The target was RhsIA, an immunity protein from Gammaproteobacteria.

Target sequence, possibly a single domain of the protein: MTELSKAEKVLKEFIIQMNQWELKYYPLFRNEGMTAYKDAAKKELDDIYDLFCTKKERKQGRQISLSCGEPPEYSPDEEVLSSELNKNKCVFITQQYTEAKNKFRYTLQFKEDEWRIDKKERFSFYDDKWIKYNL

Starting design, a 64-residue minibinder: GLRTITLDFILGTEEQKPQVLELVAEYIEEYVRDKGAIIVIVKYDEKDNIIELTFIFKDDLELN

Predicted structure:
């Protein structure tokens, strides 16, 4: 298994797990209230980040807001359009086929014998550039 | 598929709230500017301290 394909496997599995998290918790939040499930949702989300993402503080985004959508923001149909490996860093450009149709740029890092997702960027067609985005 | 996108956000503690509100504003900007949402419905659920955004797109208003 090449290093690029190992890194891609990490990214794709993260996307699947995030999709499953959204599918599980959106209806629970909507139908039964977020207070009842927020601790369980937070715990499961933190476990996903602990498994797939670099160990850094993310003070803004999904780990705080527990944002989830209908349809889910993550979809297993997301396609890797290009990949680039440079020593301990992989960059993937992806295309979503959801209603949002985002193009993302994921940066993964190799550290301590494993690949982890470090950051996600969205291509803004309005600004014609990559802008910071939350996992 | 659906012509709407709905997102729920917990505002969190008073210390977390400004960052979550900034995130909500960024989502509104993204969907209006880049994705062509024409209607944004913002609901606040005080009981659960949740903001819910619903984005509606122009193409859903033209039925054949």
């Amino acid at each position: 298994m090449t290093e690029l394909s190992k890194a891609e496997k990490v990214l794709k599995e993260f996307i699947i797990q995030m999709n499953q998290w959204e599918l599980k918790y959106y209806p629970l939040f909507r139908n039964e209230g977020m207070t009842a499930y927020k601790d369980a949702a937070k715990k499961e989300l933190d476990d996903i980040y602990d498994l797939f993402c670099t160990k850094k503080e993310r003070k803004q985004g999904r780990q705080i807001s527990l944002s989830c959508g209908e349809p889910p923001e993550y979809s297993p149909d997301e396609e890797v359009l290009s990949s680039e490996l440079n020593k301990n860093k992989c960059v993937f450009i992806t295309q979503q086929y959801t209603e949002a149709k985002n193009k993302f740029r994921y940066t993964l890092q190799f550290k301590e014998d494993e690949w982890r997702i470090d950051k996600k960027e969205r291509f803004s067609f309005y600004d014609d550039k990559w802008i910071k985005y939350n996992l | 598929g659906l012509r709407t996108i709905t997102l729920d956000f917990i505002l969190g503690t008073e210390e977390q709230k400004p960052q979550v509100l900034e995130l909500v504003a960024e989502y509104i900007e993204e969907y209006v500017r880049d994705k062509g949402a024409i209607i944004v419905i913002v609901k606040y659920d005080e009981k659960d301290n949740i903001i819910e955004l619903t984005f509606i797109f122009k193409d859903d208003l033209e039925l054949n």

The site centred on target residues Ser65 to Glu70, whose backbone paired with the binder's first strand. Target Tyr26, Phe29, Arg30 and Met34 flanked this stretch, while the binder's helix ran past target Glu73 toward Arg122, Ser124, Tyr126 and Asp127. Every structure and change in binding described here was computed, with nothing measured in the lab. Each candidate was made from the working design, the best one so far, and compared with it.

## Candidate 1: D8L

The swap D8L, in the binder's first strand, was strongly favored by the calculation. Asp8 had offered only a backbone hydrogen bond to target Cys68. Leucine kept that bond and also settled against target Tyr26, Phe29 and Arg30. Two aromatic rings and an arginine's hydrocarbon stem make a largely nonpolar surface, which probably suited leucine better than a carboxylate that is costly to strip of water. D8L entered the working design.

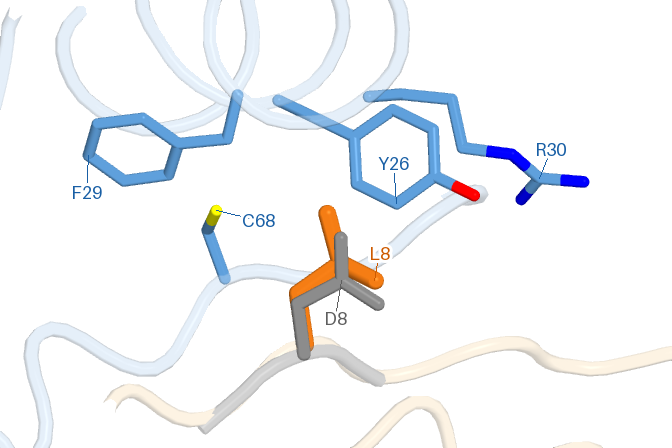
D8L, with the old side chain in gray, the new one in orange, and target Tyr26, Phe29, Arg30 and Cys68 in blue. Each close-up shows one of several predicted models, with close polar atoms joined by dashes; some don't hold up in repeat predictions, and the text doesn't count them.

## Candidate 2: L7A

Next door on the strand, L7A was disfavored. Leu7 had rested against target Glu73, whereas alanine only grazed target Cys68 and Gly69. Binder Tyr27 also lost its packing against Glu73, suggesting that the larger side chain both filled space and supported a neighbor. Leu7 stayed.

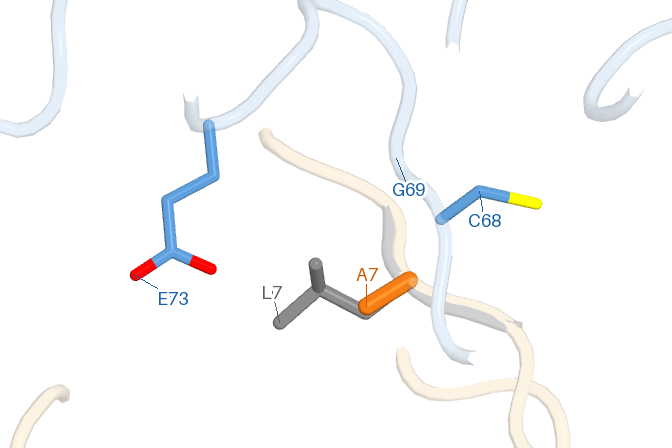
L7A beside target Cys68, Gly69 and Glu73.

## Candidate 3: E22G and D34R

Two helix swaps, E22G and D34R, were together strongly disfavored. Binder Glu22 had only brushed target Gln60, and glycine made no lasting contact. Asp34, however, had formed a salt bridge with target Arg122 and hydrogen bonds to Ser124 and the Tyr126 backbone.

Arginine gave these up and brought positive charge near Arg122. It paired with target Asp127, but binder Arg33 lost its own bridge there. Charge reversal was a plausible cause, although glycine may also have destabilized the helix. Neither swap was kept.

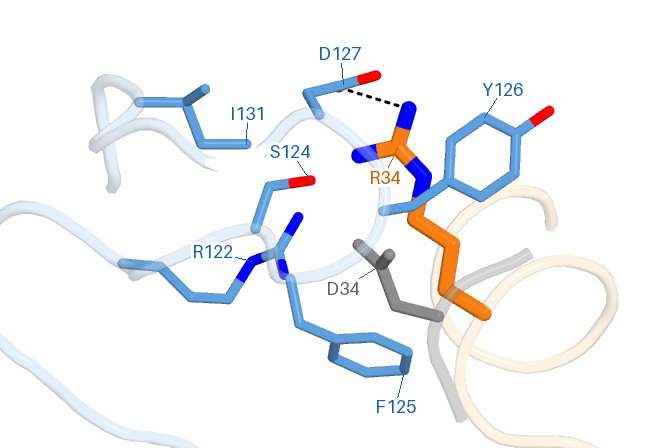
D34R among target Arg122, Ser124, Tyr126 and Asp127.

## Candidate 4: L7F and F9D

Combining L7F and F9D in the first strand gave a candidate that the calculation heavily disfavored. Phe7 retained the contact with target Glu73 and added Gly69. Phe9 had lain against target Ser65 and Ser67, while aspartate made just a hydrogen bond to Ser67. Farther away, binder Glu30 lost its salt bridge to target Arg122. Trading a broad ring for a small charged group may have cost more than new hydrogen bonds repaid, but this pair alone could not assign blame. Both swaps were dropped.

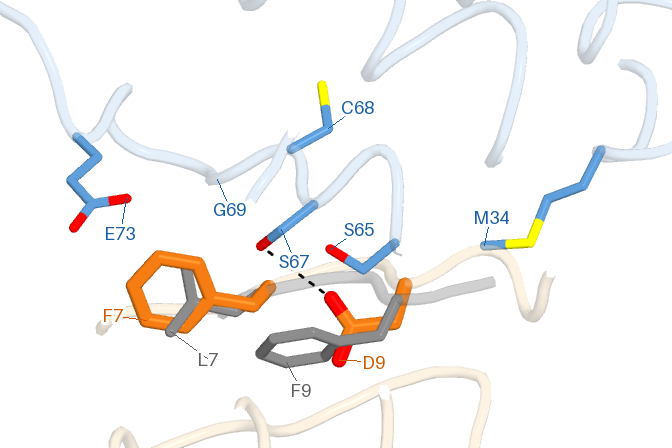
L7F and F9D with target Ser65, Ser67, Gly69 and Glu73.

## Candidate 5: Q19M and R33M

The helix swaps Q19M and R33M left the prediction essentially unchanged. Gln19 had skimmed target Lys59 and Ile64, and methionine made fuller contact with Lys59 and Gln60. Met33 still leaned on target Tyr126 but could not reproduce arginine's salt bridge to Asp127. Either both changes mattered little or they offset each other. The working design stood.

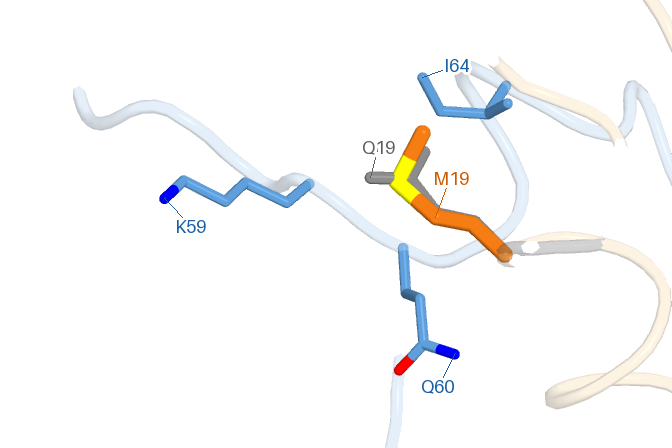
Q19M near target Lys59, Gln60 and Ile64.

## Candidate 6: Y27L and D34L

Placing two leucines in the helix, Y27L and D34L, was disfavored by a wide margin. Tyr27 had touched and hydrogen-bonded to target Glu73, whereas Leu27 merely grazed target Tyr133. Leu34 lay against target Phe125 and Tyr126 but lost aspartate's salt bridge and hydrogen bonds. Nonpolar contact apparently could not replace the polar interactions, though each swap's share was unresolved. Neither was carried forward.

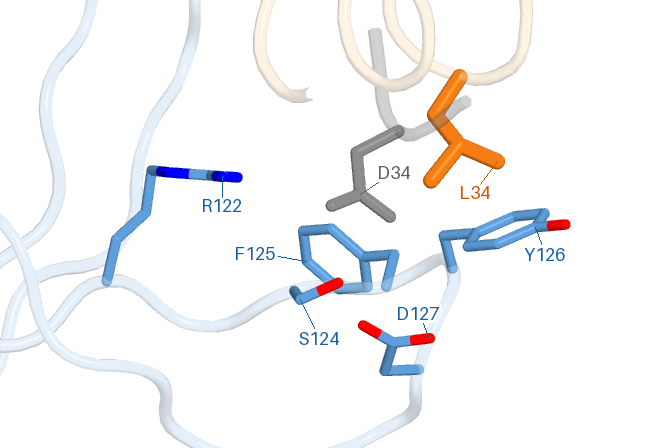
D34L with target Arg122, Ser124, Phe125 and Tyr126.

## Candidate 7: I10N and I50M

The pairing of I10N in the first strand with I50M in the third was favored by the calculation. Asn10 preserved isoleucine's contacts with target Met34, Ser65 and Leu66, including the backbone bond to Ser65. It let go of target Lys38 but added a hydrogen bond to the backbone of Ile64. Met50, like isoleucine before it, sat against target Met34, and nearby binder Asp48 gained a bond to the backbone of target Thr35.

The amide may have secured the end of the strand pairing, or flexible methionine may have fitted Met34 more comfortably. Neither could be credited alone, and both joined D8L in the working design.

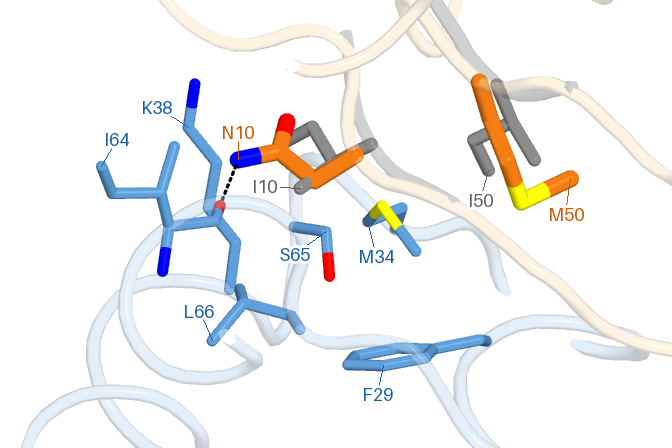
I10N and I50M with target Met34, Lys38, Ile64, Ser65 and Leu66.

## Candidate 8: L7F

On its own, L7F was neither favored nor disfavored. The ring kept leucine's contact with target Glu73 and reached Gly69, so there was room for it but no evident reward, and Leu7 remained. This pointed to F9D as the likelier problem in candidate 4, although the working design had since changed.

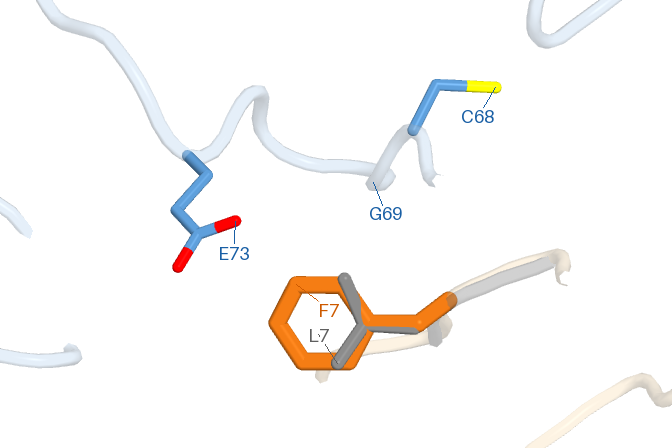
L7F next to target Cys68, Gly69 and Glu73.

## Candidate 9: L7R and Q19L

With L7R in the strand and Q19L in the helix, the calculation showed no clear preference. Arg7 still touched target Glu73, and added a salt bridge to target Glu22 and a hydrogen bond to Ser67. It also approached the positive target Arg62, which may have cancelled those gains. Leu19 replaced glutamine's glancing contacts with packing against target Lys59 and a backbone hydrogen bond to Gln60. Neither swap was adopted.

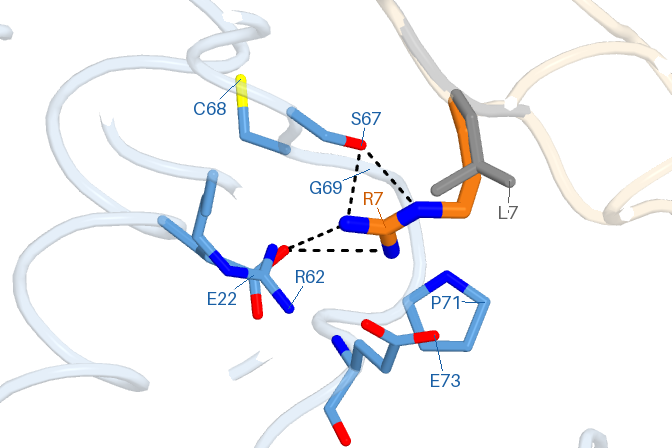
L7R among target Glu22, Arg62, Ser67 and Glu73.

## Candidate 10: D34W

The single helix swap D34W was disfavored. Tryptophan rested on target Tyr126 but surrendered aspartate's bonds to Arg122, Ser124 and the Tyr126 backbone. Binder Glu30 also lost hold of target Tyr133, and binder Arg33 of target Asp127. With no second swap involved, this was the clearest sign that a small, negative hydrogen-bond acceptor suited the spot. Asp34 was retained.

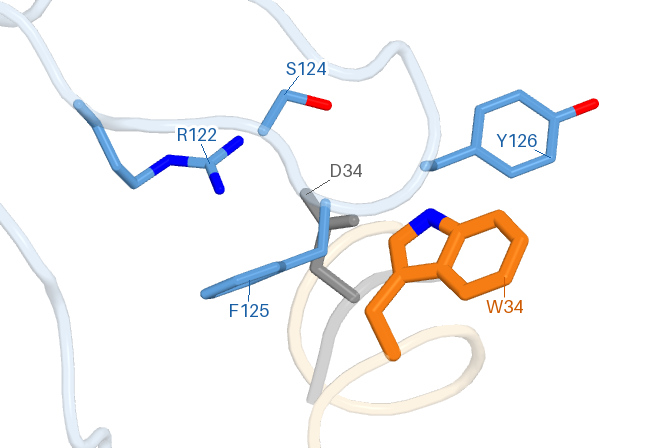
D34W beside target Arg122, Ser124, Phe125 and Tyr126.

## Candidate 11: R33K

R33K, also in the helix, made little difference to the calculation and was not kept. Lysine maintained the contact with target Tyr126 but lacked the salt bridge to Asp127. Methionine had behaved similarly, suggesting that this bridge was dispensable, as ion pairs often are when water competes for them.

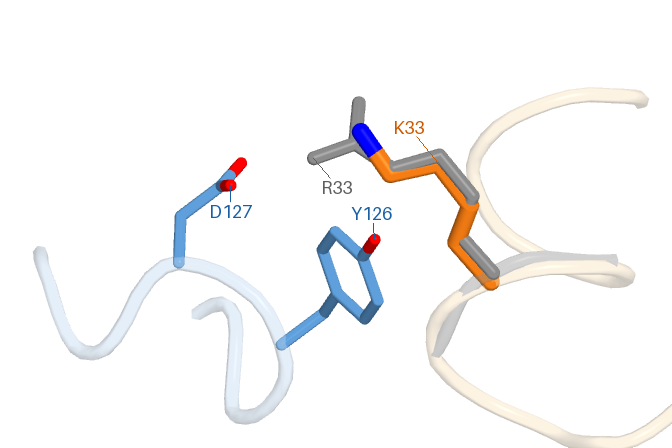
R33K with target Tyr126 and Asp127.

## Candidate 12: K35W and M50V

Together, K35W in the helix and M50V in the third strand came out about level with the working design. Trp35 kept lysine's contact with target Ala100 and hydrogen bond to Asn102, reached Lys101 and Phe125, and removed a positive charge near Arg122. Val50 still met target Met34. Elsewhere, binder Leu8 slipped off target Arg30 and binder Asn10 lost its bond to target Ile64, so gains and losses may have balanced. The pair was set aside.

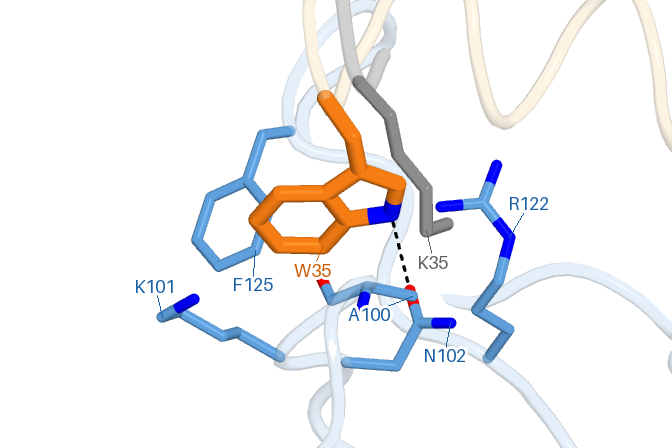
K35W among target Ala100, Lys101, Asn102, Arg122 and Phe125.

## Candidate 13: Q19H

The helix swap Q19H drew no preference either way. Histidine lay against target Lys59, where glutamine had only brushed Lys59, Gln60 and Ile64. As with methionine and leucine, closer contact brought no predicted benefit, consistent with a position on the rim of the interface. Gln19 stayed.

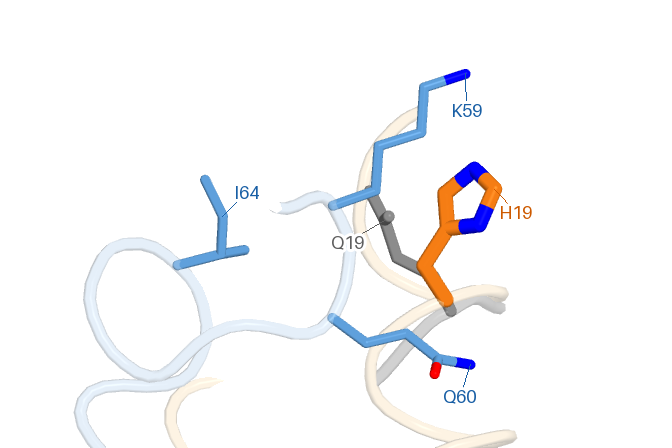
Q19H near target Lys59, Gln60 and Ile64.

## Candidate 14: L23E

One helical turn along, L23E was neutral in the calculation. Leu23 had scarcely reached the target, while glutamate hydrogen-bonded to target Ser65, Ser67 and the Gly61 backbone. Binder Asn10, meanwhile, lost its bond to target Ile64 and its packing against Ser65. Those losses, or the cost of drawing a charge out of water, may have absorbed any gain. Leu23 was kept.

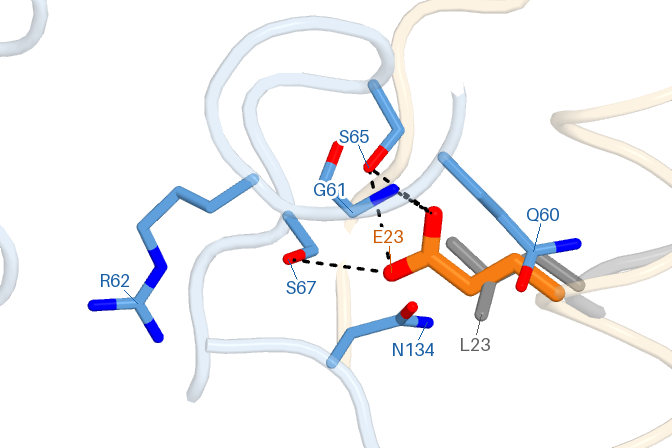
L23E with target Gln60, Gly61, Ser65 and Ser67.

## Candidate 15: T6H and Q19T

T6H in the first strand and Q19T in the helix were jointly neither favored nor disfavored. His6 did what threonine had done, touching target Tyr26 and pairing with the Glu70 backbone through a bond that needs no particular side chain. Thr19 firmed up a light contact with target Gln60. The working design was unchanged.

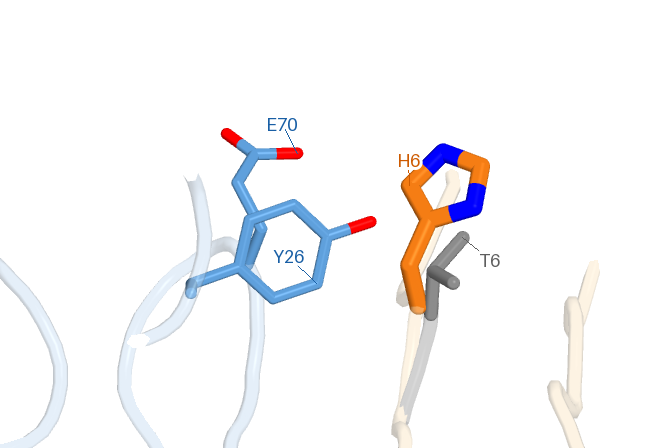
T6H beside target Tyr26 and Glu70.

## Candidate 16: D34W and M50I

D34W combined with M50I, which restored the third strand's starting residue, was strongly disfavored. Trp34 again abandoned aspartate's polar network, this time lying against target Phe125 and Tyr126. Ile50 still touched target Met34, but binder Leu8 and Asn10 lost contact with target Arg30 and Leu66, respectively. The setback exceeded that of D34W alone, hinting that methionine served better than isoleucine in this setting, though the contacts at position 50 did not show why. Neither swap was kept.

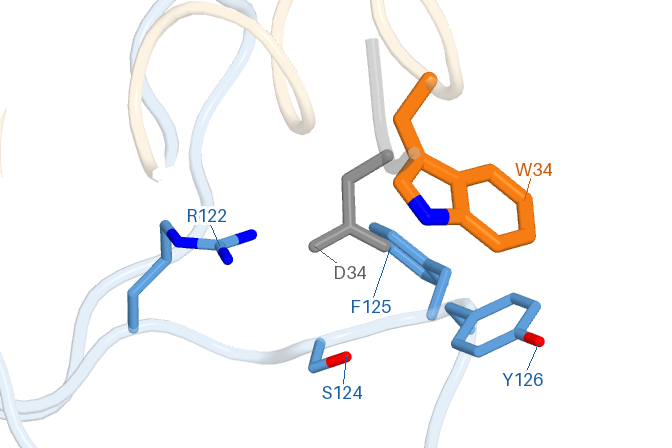
D34W with target Arg122, Ser124, Phe125 and Tyr126.

## The final design

Candidate 7, carrying D8L, I10N and I50M, was the best overall, and the calculation strongly favored it over the start.

Final sequence: GLRTITLLFNLGTEEQKPQVLELVAEYIEEYVRDKGAIIVIVKYDEKDNMIELTFIFKDDLELN

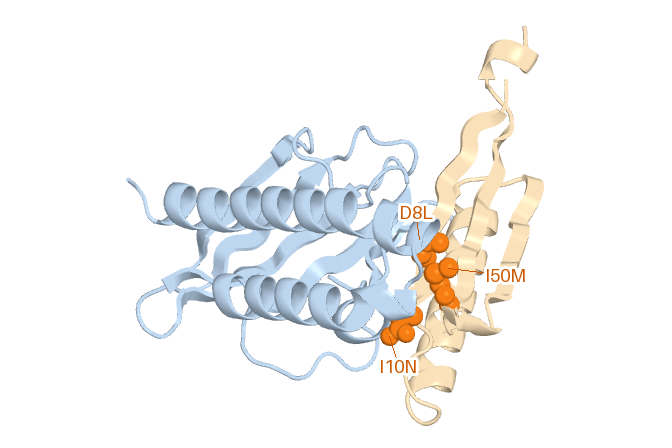
The final complex, with the target in pale blue, the binder in pale orange, and the side chains changed by D8L, I10N and I50M as orange spheres.

Against RhsIA, the predictions favored a strand paired with the target backbone through binder positions 6, 8 and 10. The clearest gain came from nonpolar leucine at position 8, facing target Tyr26, Phe29 and Arg30. Position 7 called for more bulk than alanine, and position 9 appeared to prefer its aromatic ring to aspartate. Asn10 and Met50, both beside target Met34, were favored as a pair.

On the helix, the predictions favored keeping Asp34, a short acidic side chain matched to target Arg122, Ser124 and the Tyr126 backbone. Every candidate with a positive or hydrophobic residue there fared worse. Binder Tyr27 and Glu30 supplied polar contacts that seemed worth preserving, though neither was tested alone, while positions 19, 23, 33 and 35 tolerated the swaps tried. Extra contacts at those positions did not by themselves improve predicted binding, and the changes to avoid were those that thinned the strand's packing or broke the polar network around Asp34.